# Nanobody recognition of a Haloarcula DUF7344 protein

The target is a DUF7344 domain-containing protein from Haloarcula, a genus of salt-loving archaea. Its binding site is mostly helical and mixes nonpolar side chains with charged ones.

Target sequence: MNQHEQPAKTPQLSSEQLDTLLRALAAEPRRMIYTYLAEHDSATIAELTDVVVGWTKARGRATDACNWDETRTALHHRHLPVLAAAGIVSYDADQQTATLVSLPPSTAEVLATILELDGETDHGD

Starting nanobody sequence: QLQLVESGGGLVQAGGSMRLSCAASRNVTDYIMGWHRQAPGKQRELVAKILNRLTDYADSVKGRFTISRDNTKNTVYLQMNSLKVEDTAVYYCAAFDYKTKELYWGQGTQVTVSS

The predicted pose of the binder on its target:
């Protein structure tokens, strides 16, 4: 009678794992970082800062000098650590380099789906 | 030097569809690519932009237009569905190098939507 606890039938994300991924991608800079690393595998924080600032400037909303330094600081102290804690990137703070983590297929599929939804419907003016 | 050549413009009936292409003279993976348009007597406006799989659209085209790219062909596309007379404009391809801050433009292709 002790078989009411059902086993997982196939490898898939738990609710906790899903919540972690959704929180990690809840900010546009983190979605940009993941998307960039998915194509380039690794990047310095300076390169990632250039990407995030360049995309934001295409909207015409920020001052160049202040936005770049603030963006780099936020990436170093907040965004890259959040992505690293979620298991999505490996961030070497001493080398200031972020590298994409090799993810299980189920995790990679969820991340790709989240990014497709962001790209199709919400253009955040 | 990066050269951009647009194609695919022309005349289309309102409610119709059209696909624009922008061929780049070399690899543009590391560029923010975009489509802009300019109607007679108006300022040029951003229509859509893409970097890798990140996309963004002007409110006036959301749900109707889709930007995409094929890196093997160094080509960026704009699929335009449910076209309106207000979409009539010259459409320009743009490439922005976010590292050097250089901006490149194509020569433009005319899109005319008739009622």
């Amino acid at each position: 009678m002790n078989q009411h606890e059902q086993p997982a039938k196939t490898p898939q994300l738990s609710s906790e794992q899903l919540d972690t991924l959704l929180r990690a991608l809840a900010a546009e800079p983190r979605r940009m970082i993941y998307t960039y690393l998915a194509e380039h595998d690794s990047a310095t924080i300076a390169e990632l800062t250039d990407v995030v600032v360049g995309w934001t400037k295409a909207r015409g909303r920020a001052t160049d000098a202040c936005n770049w330094d603030e963006t780099r600081t936020a990436l170093h102290h907040r965004h890259l650590p959040v992505l690293a804690a979620a298991g999505i990137v490996s961030y070497d703070a001493d080398q200031q380099t972020a590298t994409l983590v090799s993810l299980p297929p189920s995790t990679a599929e969820v991340l790709a789906t989240i990014l497709e939804l962001d790209g199709e419907t919400d253009h955040g003016d | 030097q990066l050269q951009l050549v647009e194609s695919g413009g022309g005349l289309v009936q309102a409610g119709g569809s059209m696909r624009l292409s922008c061929a780049a003279s070399r690899n543009v993976t590391d560029y923010i690519m975009g489509w802009h348009r300019q109607a007679p007597g108006k300022q040029r406006e951003l229509v859509a932009k893409i970097l890798n799989r990140l996309t963004d659209y002007a409110d006036s085209v959301k749900g109707r237009f889709t930007i995409s790219r094929d890196n093997t062909k160094n080509t960026v596309y704009l699929q335009m569905n449910s076209l309106k007379v207000e979409d009539t404009a010259v459409y320009y391809c743009a490439a922005f190098d976010y590292k050097t801050k250089e901006l490149y433009w194509g020569q433009g292709t005319q899109v005319t939507v008739s009622s």

In the starting complex, binder I32, K49, L51 and L54 gather around target W55. Binder Y98 rests on target Y36, D50 and V51, and binder D30 hydrogen-bonds to target H40.

All structures and effects on binding described here come from computation, not experiment. Residues are numbered sequentially along each chain, without an antibody numbering scheme. Every mutation is in the binder, and each variant is made from and compared with the working design, the best one up to that point.

1. Changing I to V at position 32 and T to N at position 55 lowers predicted affinity. In CDR1, I32 lies against target G54 and W55, while T55 in CDR2 hydrogen-bonds to the backbone of target G119. Valine is one carbon smaller and may fill the space less well, but the variant cannot be placed reliably on the target, and either mutation could be responsible.

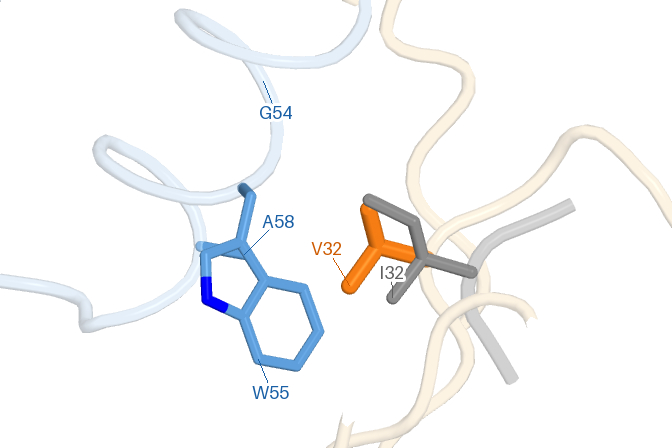
I to V at position 32 is shown near target G54, W55 and A58, with the old side chain gray, the new one orange and target residues blue. Dashes in these pictures mark polar contacts in a single prediction; the text follows the consensus of the predictions, so the two can differ.

2. With R to G at position 53 and Y to F at position 98, the nanobody is less likely to bind, by the model. R53 in CDR2 only grazes target T35, whereas Y98 in CDR3 meets target Y36, D50 and V51. Glycine may loosen its loop, and phenylalanine lacks a hydroxyl, but no dependable structure emerges to separate these effects.

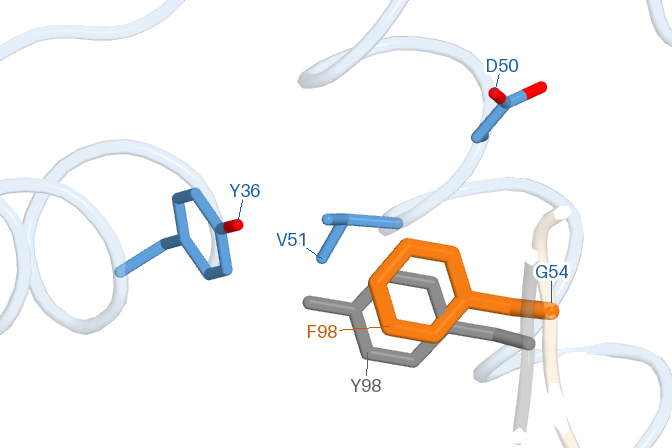
Y to F at position 98, with target Y36, D50, V51 and G54.

3. The pairing of T to G at position 29 and D to L at position 56 is predicted to be harmful. Both original residues are peripheral: T29 in CDR1 brushes target E39, and D56 in CDR2 brushes target W55. Such light contacts do not explain the loss, and the variant's placement is uncertain.

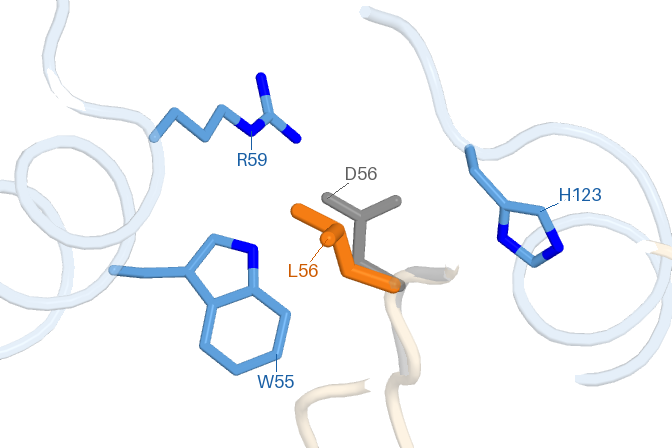
D to L at position 56, with the variant laid onto the earlier pose beside target W55, R59 and H123.

4. When D to F at position 56 accompanies Y to W at position 98, predicted affinity falls. Tryptophan may be too bulky for the place tyrosine occupies against target Y36, D50 and V51, and an aromatic ring may not suit the margin of target W55. Neither idea can be checked without a reliable complex. The starting sequence remains the working design.

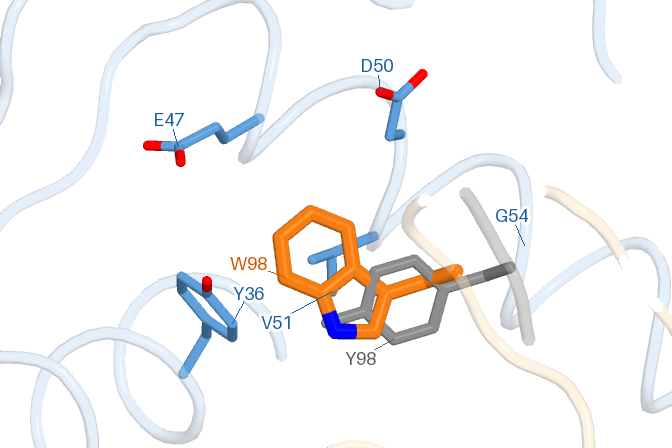
Y to W at position 98, near target Y36, E47, D50, V51 and G54.

5. For L to Y at position 54 together with F to Y at position 96, predicted affinity is higher. L54 in CDR2 touches target M32 and W55. Tyrosine keeps both contacts, extends to target E28, R31 and T35, and hydrogen-bonds to target E28, R31 and D118. A ring with a polar tip seems well matched to this nonpolar patch bordered by charges. Position 96 in CDR3 meets target G54 with either ring, so the contacts point toward position 54, although the pair does not isolate it. Both mutations enter the working design.

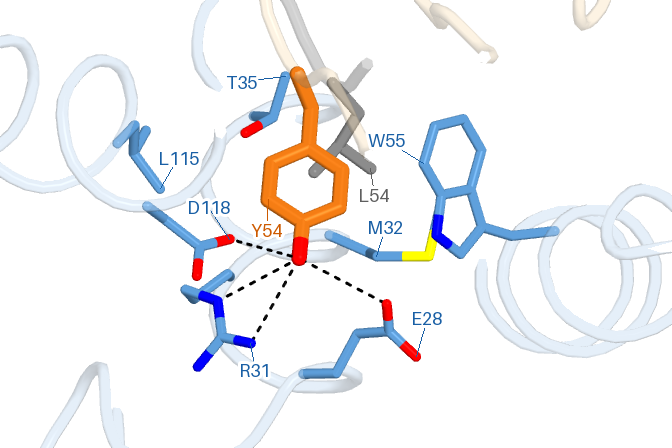
L to Y at position 54, among target E28, R31, M32, T35, W55 and D118.

6. Combining K to Y at position 49 with R to H at position 53 makes predicted affinity fall steeply. K49 in CDR2 lies along target W55 and A58 and hydrogen-bonds to the W55 backbone, despite the nearby positive charge of target R59. Binder R53 only skims target T35, A112 and E116. A rigid tyrosine may be unable to reproduce lysine's backbone bond, but the variant has no trustworthy pose and histidine may contribute.

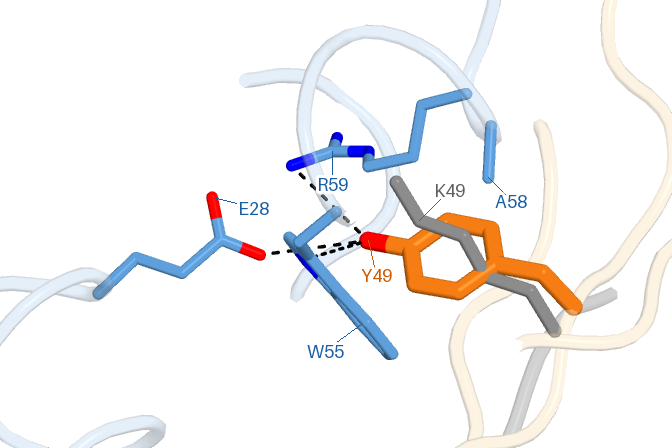
K to Y at position 49, with target E28, W55, A58 and R59.

7. The single mutation N to F at position 52 gives much higher predicted affinity. Asparagine at this CDR2 position contacts only target E39, whereas phenylalanine spreads across target T35, Y36 and E39, which lie together on one face of a helix. Burying more of that face probably accounts for the gain. Elsewhere, binder Y98 gains contact with target Y36 and binder K101 forms a salt bridge with target D50, while binder Y54 loses its hydrogen bond to target E28. F52 is carried forward.

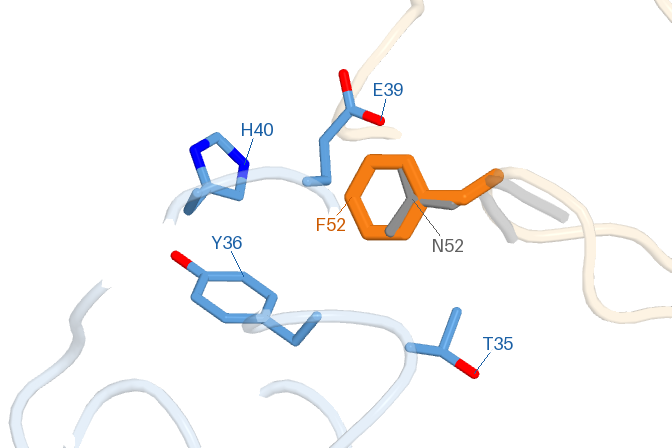
N to F at position 52, beside target T35, Y36, E39 and H40.

8. A variant with L to F at position 51 and Y to F at position 96 is far less likely to bind, by the model. In CDR2, F51 keeps leucine's contact with target W55 and adds target V51, while binder F96 has no lasting contact in place of tyrosine's with target G54. The hydrogen bond from binder K49 moves from the backbone of target W55 to that of A58, and binder Y54 loses its hold on target R31. The larger residue at position 51 may be displacing its neighbours, though its effect is not isolated.

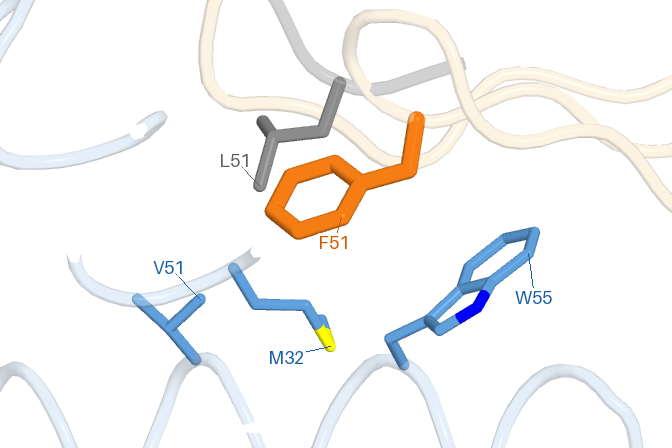
L to F at position 51, with target M32, V51 and W55.

9. On its own, D to P at position 56 is predicted to be harmful. Proline keeps the contact with target W55 and removes a negative charge near target E28, and binder F52 gains contact with target H40. The contacts therefore do not explain the result. Proline's constrained backbone may suit this part of CDR2 poorly.

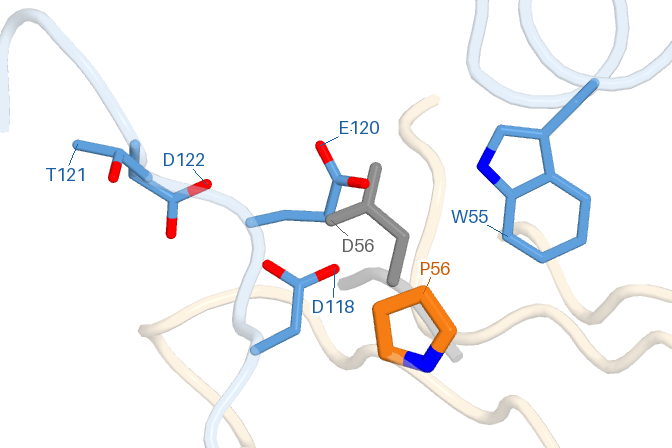
D to P at position 56, near target W55, D118, E120, T121 and D122.

10. After I to R at position 32, predicted affinity is far lower. Isoleucine covers target G54 and W55, whereas arginine makes a salt bridge with target E39 and the nanobody sits differently. Glycine leaves an open spot on the target helix that a compact nonpolar side chain can fill. A long, charged one apparently cannot, and the new ion pair does not compensate.

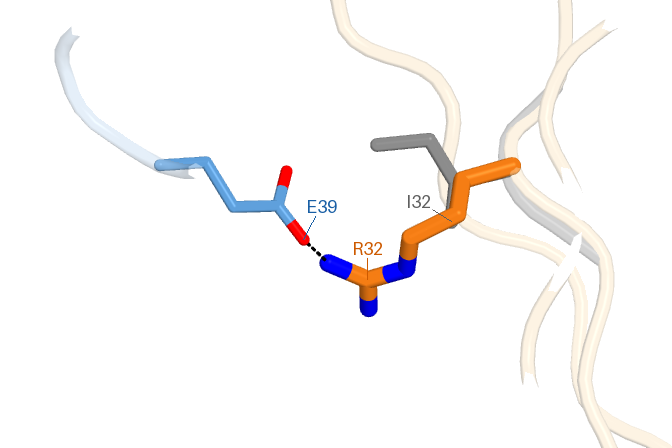
I to R at position 32, with the old binder laid onto the new pose beside target E39.

11. Introducing Y to L at position 96 and K to N at position 101 lowers predicted affinity. Leucine retains the contact with target G54 and adds target A58. Further along CDR3, asparagine gives up lysine's salt bridge with target D50 and scarcely reaches target K57. Losing the charge pair is a plausible cause, but losing the aromatic ring may also matter.

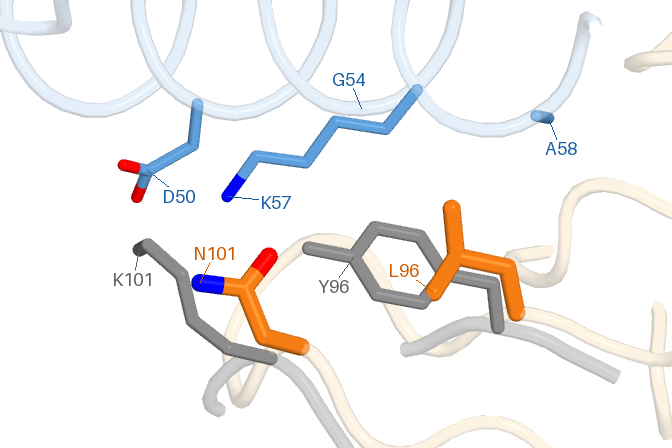
Y to L at position 96 and K to N at position 101, with target D50, G54, K57 and A58.

12. Together, K to Y at position 49 and F to N at position 52 are predicted to be very harmful. The variant, which finds no convincing pose, lacks both the lysine that bonds to the backbone of target W55 and the ring that covers target T35, Y36 and E39. Variant 7 already shows asparagine to be much poorer at position 52, so the separate cost of tyrosine at position 49 stays unknown.

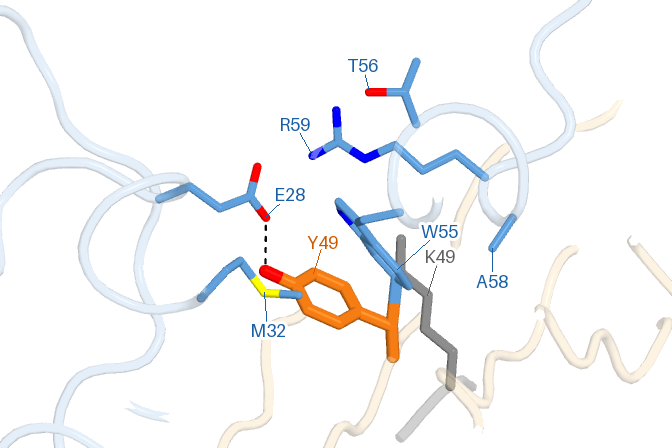
K to Y at position 49, among target E28, M32, W55, T56, A58 and R59.

13. With T to N at position 55 and L to F at position 103, predicted affinity rises. L103 in CDR3 has no consistent partner, but phenylalanine reaches target K57, A58 and G60, where a helix gives way to a loop. Binder Y96 also gains target K57 and A58, suggesting that the two rings cover this surface together. Binder Y54 recovers its hydrogen bond to target E28, while binder K49 and D56 lose packing against target A58 and W55, respectively. Position 55 is marginal to the interface with either residue. Both mutations join the working design.

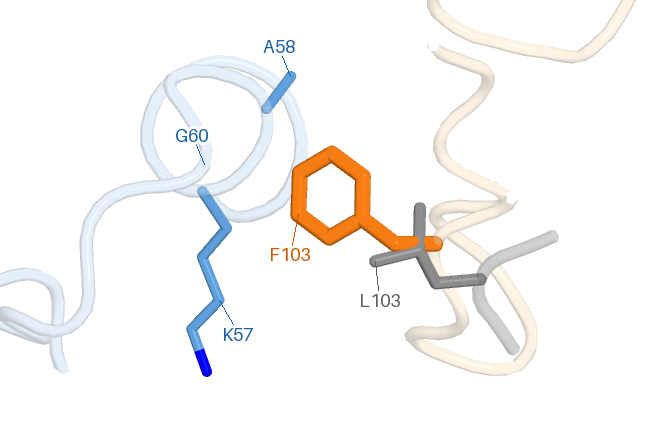
L to F at position 103, beside target K57, A58 and G60.

14. Mutating F to N at position 103 sends predicted affinity sharply lower. The small polar side chain keeps none of the ring's contacts with target K57, A58 and G60. Binder Y96 also loses target K57 and A58, and binder Y54 loses its bond to target E28. This single mutation shows that position 103 matters in the model, and it supports phenylalanine as the likelier source of the preceding gain.

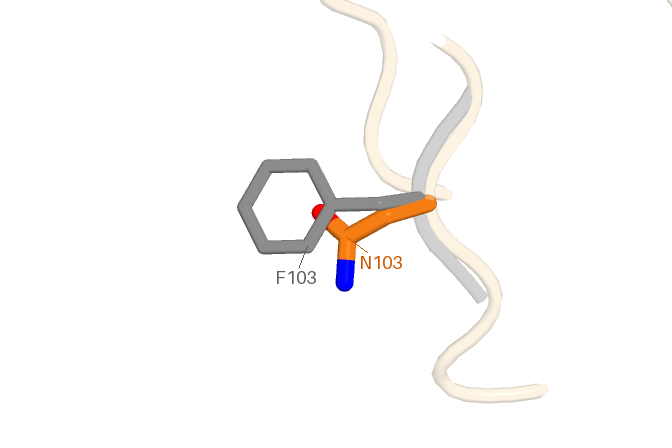
F to N at position 103, with the old binder laid onto the new pose and no target residue near enough to draw.

15. The mutation Y to F at position 54 leaves the nanobody less likely to bind, by the model. The ring still lies against target R31, M32, T35 and W55, but the hydrogen bonds to target E28 and R31 disappear, as does packing against target E28 and L115. Since only the hydroxyl is removed, its polar contacts appear to add something that the ring alone cannot supply.

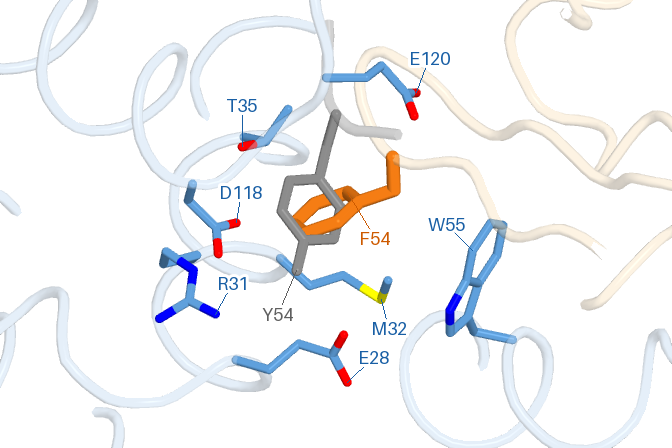
Y to F at position 54, with target E28, R31, M32, T35 and W55.

16. Making F to Y at position 52 and Y to F at position 98 is predicted to be harmless, with affinity about unchanged. Binder Y52 still covers target T35, Y36 and E39, and now hydrogen-bonds to target H40 instead of resting against it. Binder F98 keeps the contacts with target Y36, D50 and V51. The rings seem to matter more than the hydroxyls here, although opposing effects could cancel. Neither mutation is kept.

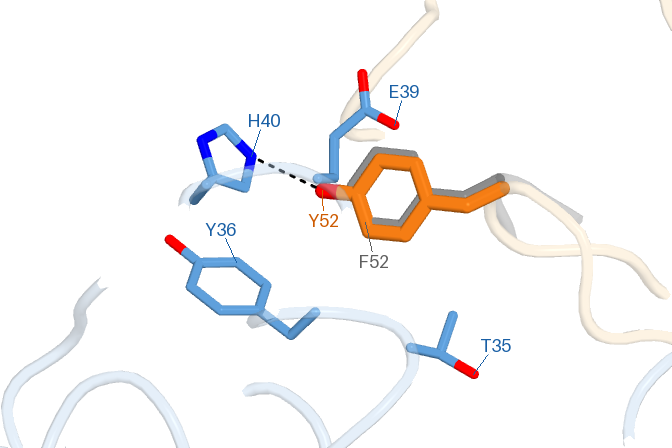
F to Y at position 52, near target T35, Y36, E39 and H40.

The best design overall is variant 13, whose modelled interface is confident and whose predicted affinity is far higher than that of the starting nanobody. It carries N to F at position 52, L to Y at position 54, T to N at position 55, F to Y at position 96 and L to F at position 103.

Final nanobody sequence: QLQLVESGGGLVQAGGSMRLSCAASRNVTDYIMGWHRQAPGKQRELVAKILFRYNDYADSVKGRFTISRDNTKNTVYLQMNSLKVEDTAVYYCAAYDYKTKEFYWGQGTQVTVSS

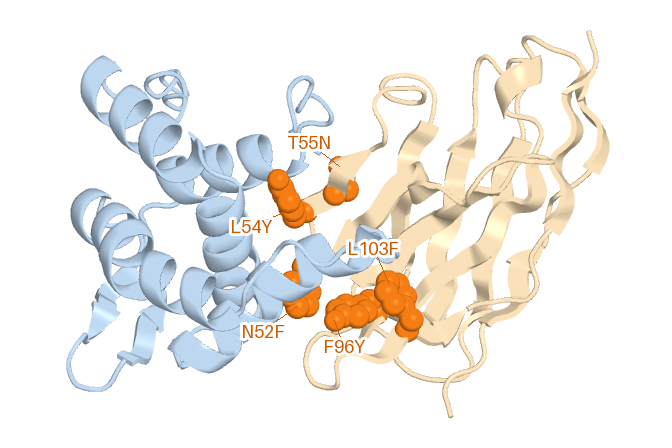
The whole final complex, with the target pale blue, the binder pale orange and the side chains that differ from the start as orange spheres.

The predictions favor a binder that surrounds target G54 and W55 closely and lays aromatic rings on the neighbouring helical surfaces. At the centre, they favor aliphatic I32 and L51, with K49 bonding to the target backbone. Position 54 does best with tyrosine, whose hydroxyl reaches target E28 and R31. Position 52 calls for a ring over target T35, Y36 and E39, and position 103 for phenylalanine over target K57, A58 and G60, supported by binder Y96. A further ring at position 98 covers target Y36, D50 and V51.

The predictions disfavor arginine at position 32, proline at position 56, asparagine at position 52 or 103, and removal of the hydroxyl at position 54. On the weaker evidence of paired mutations, they also discourage tyrosine at position 49, extra bulk at position 51 or 98, and loss of the lysine at position 101.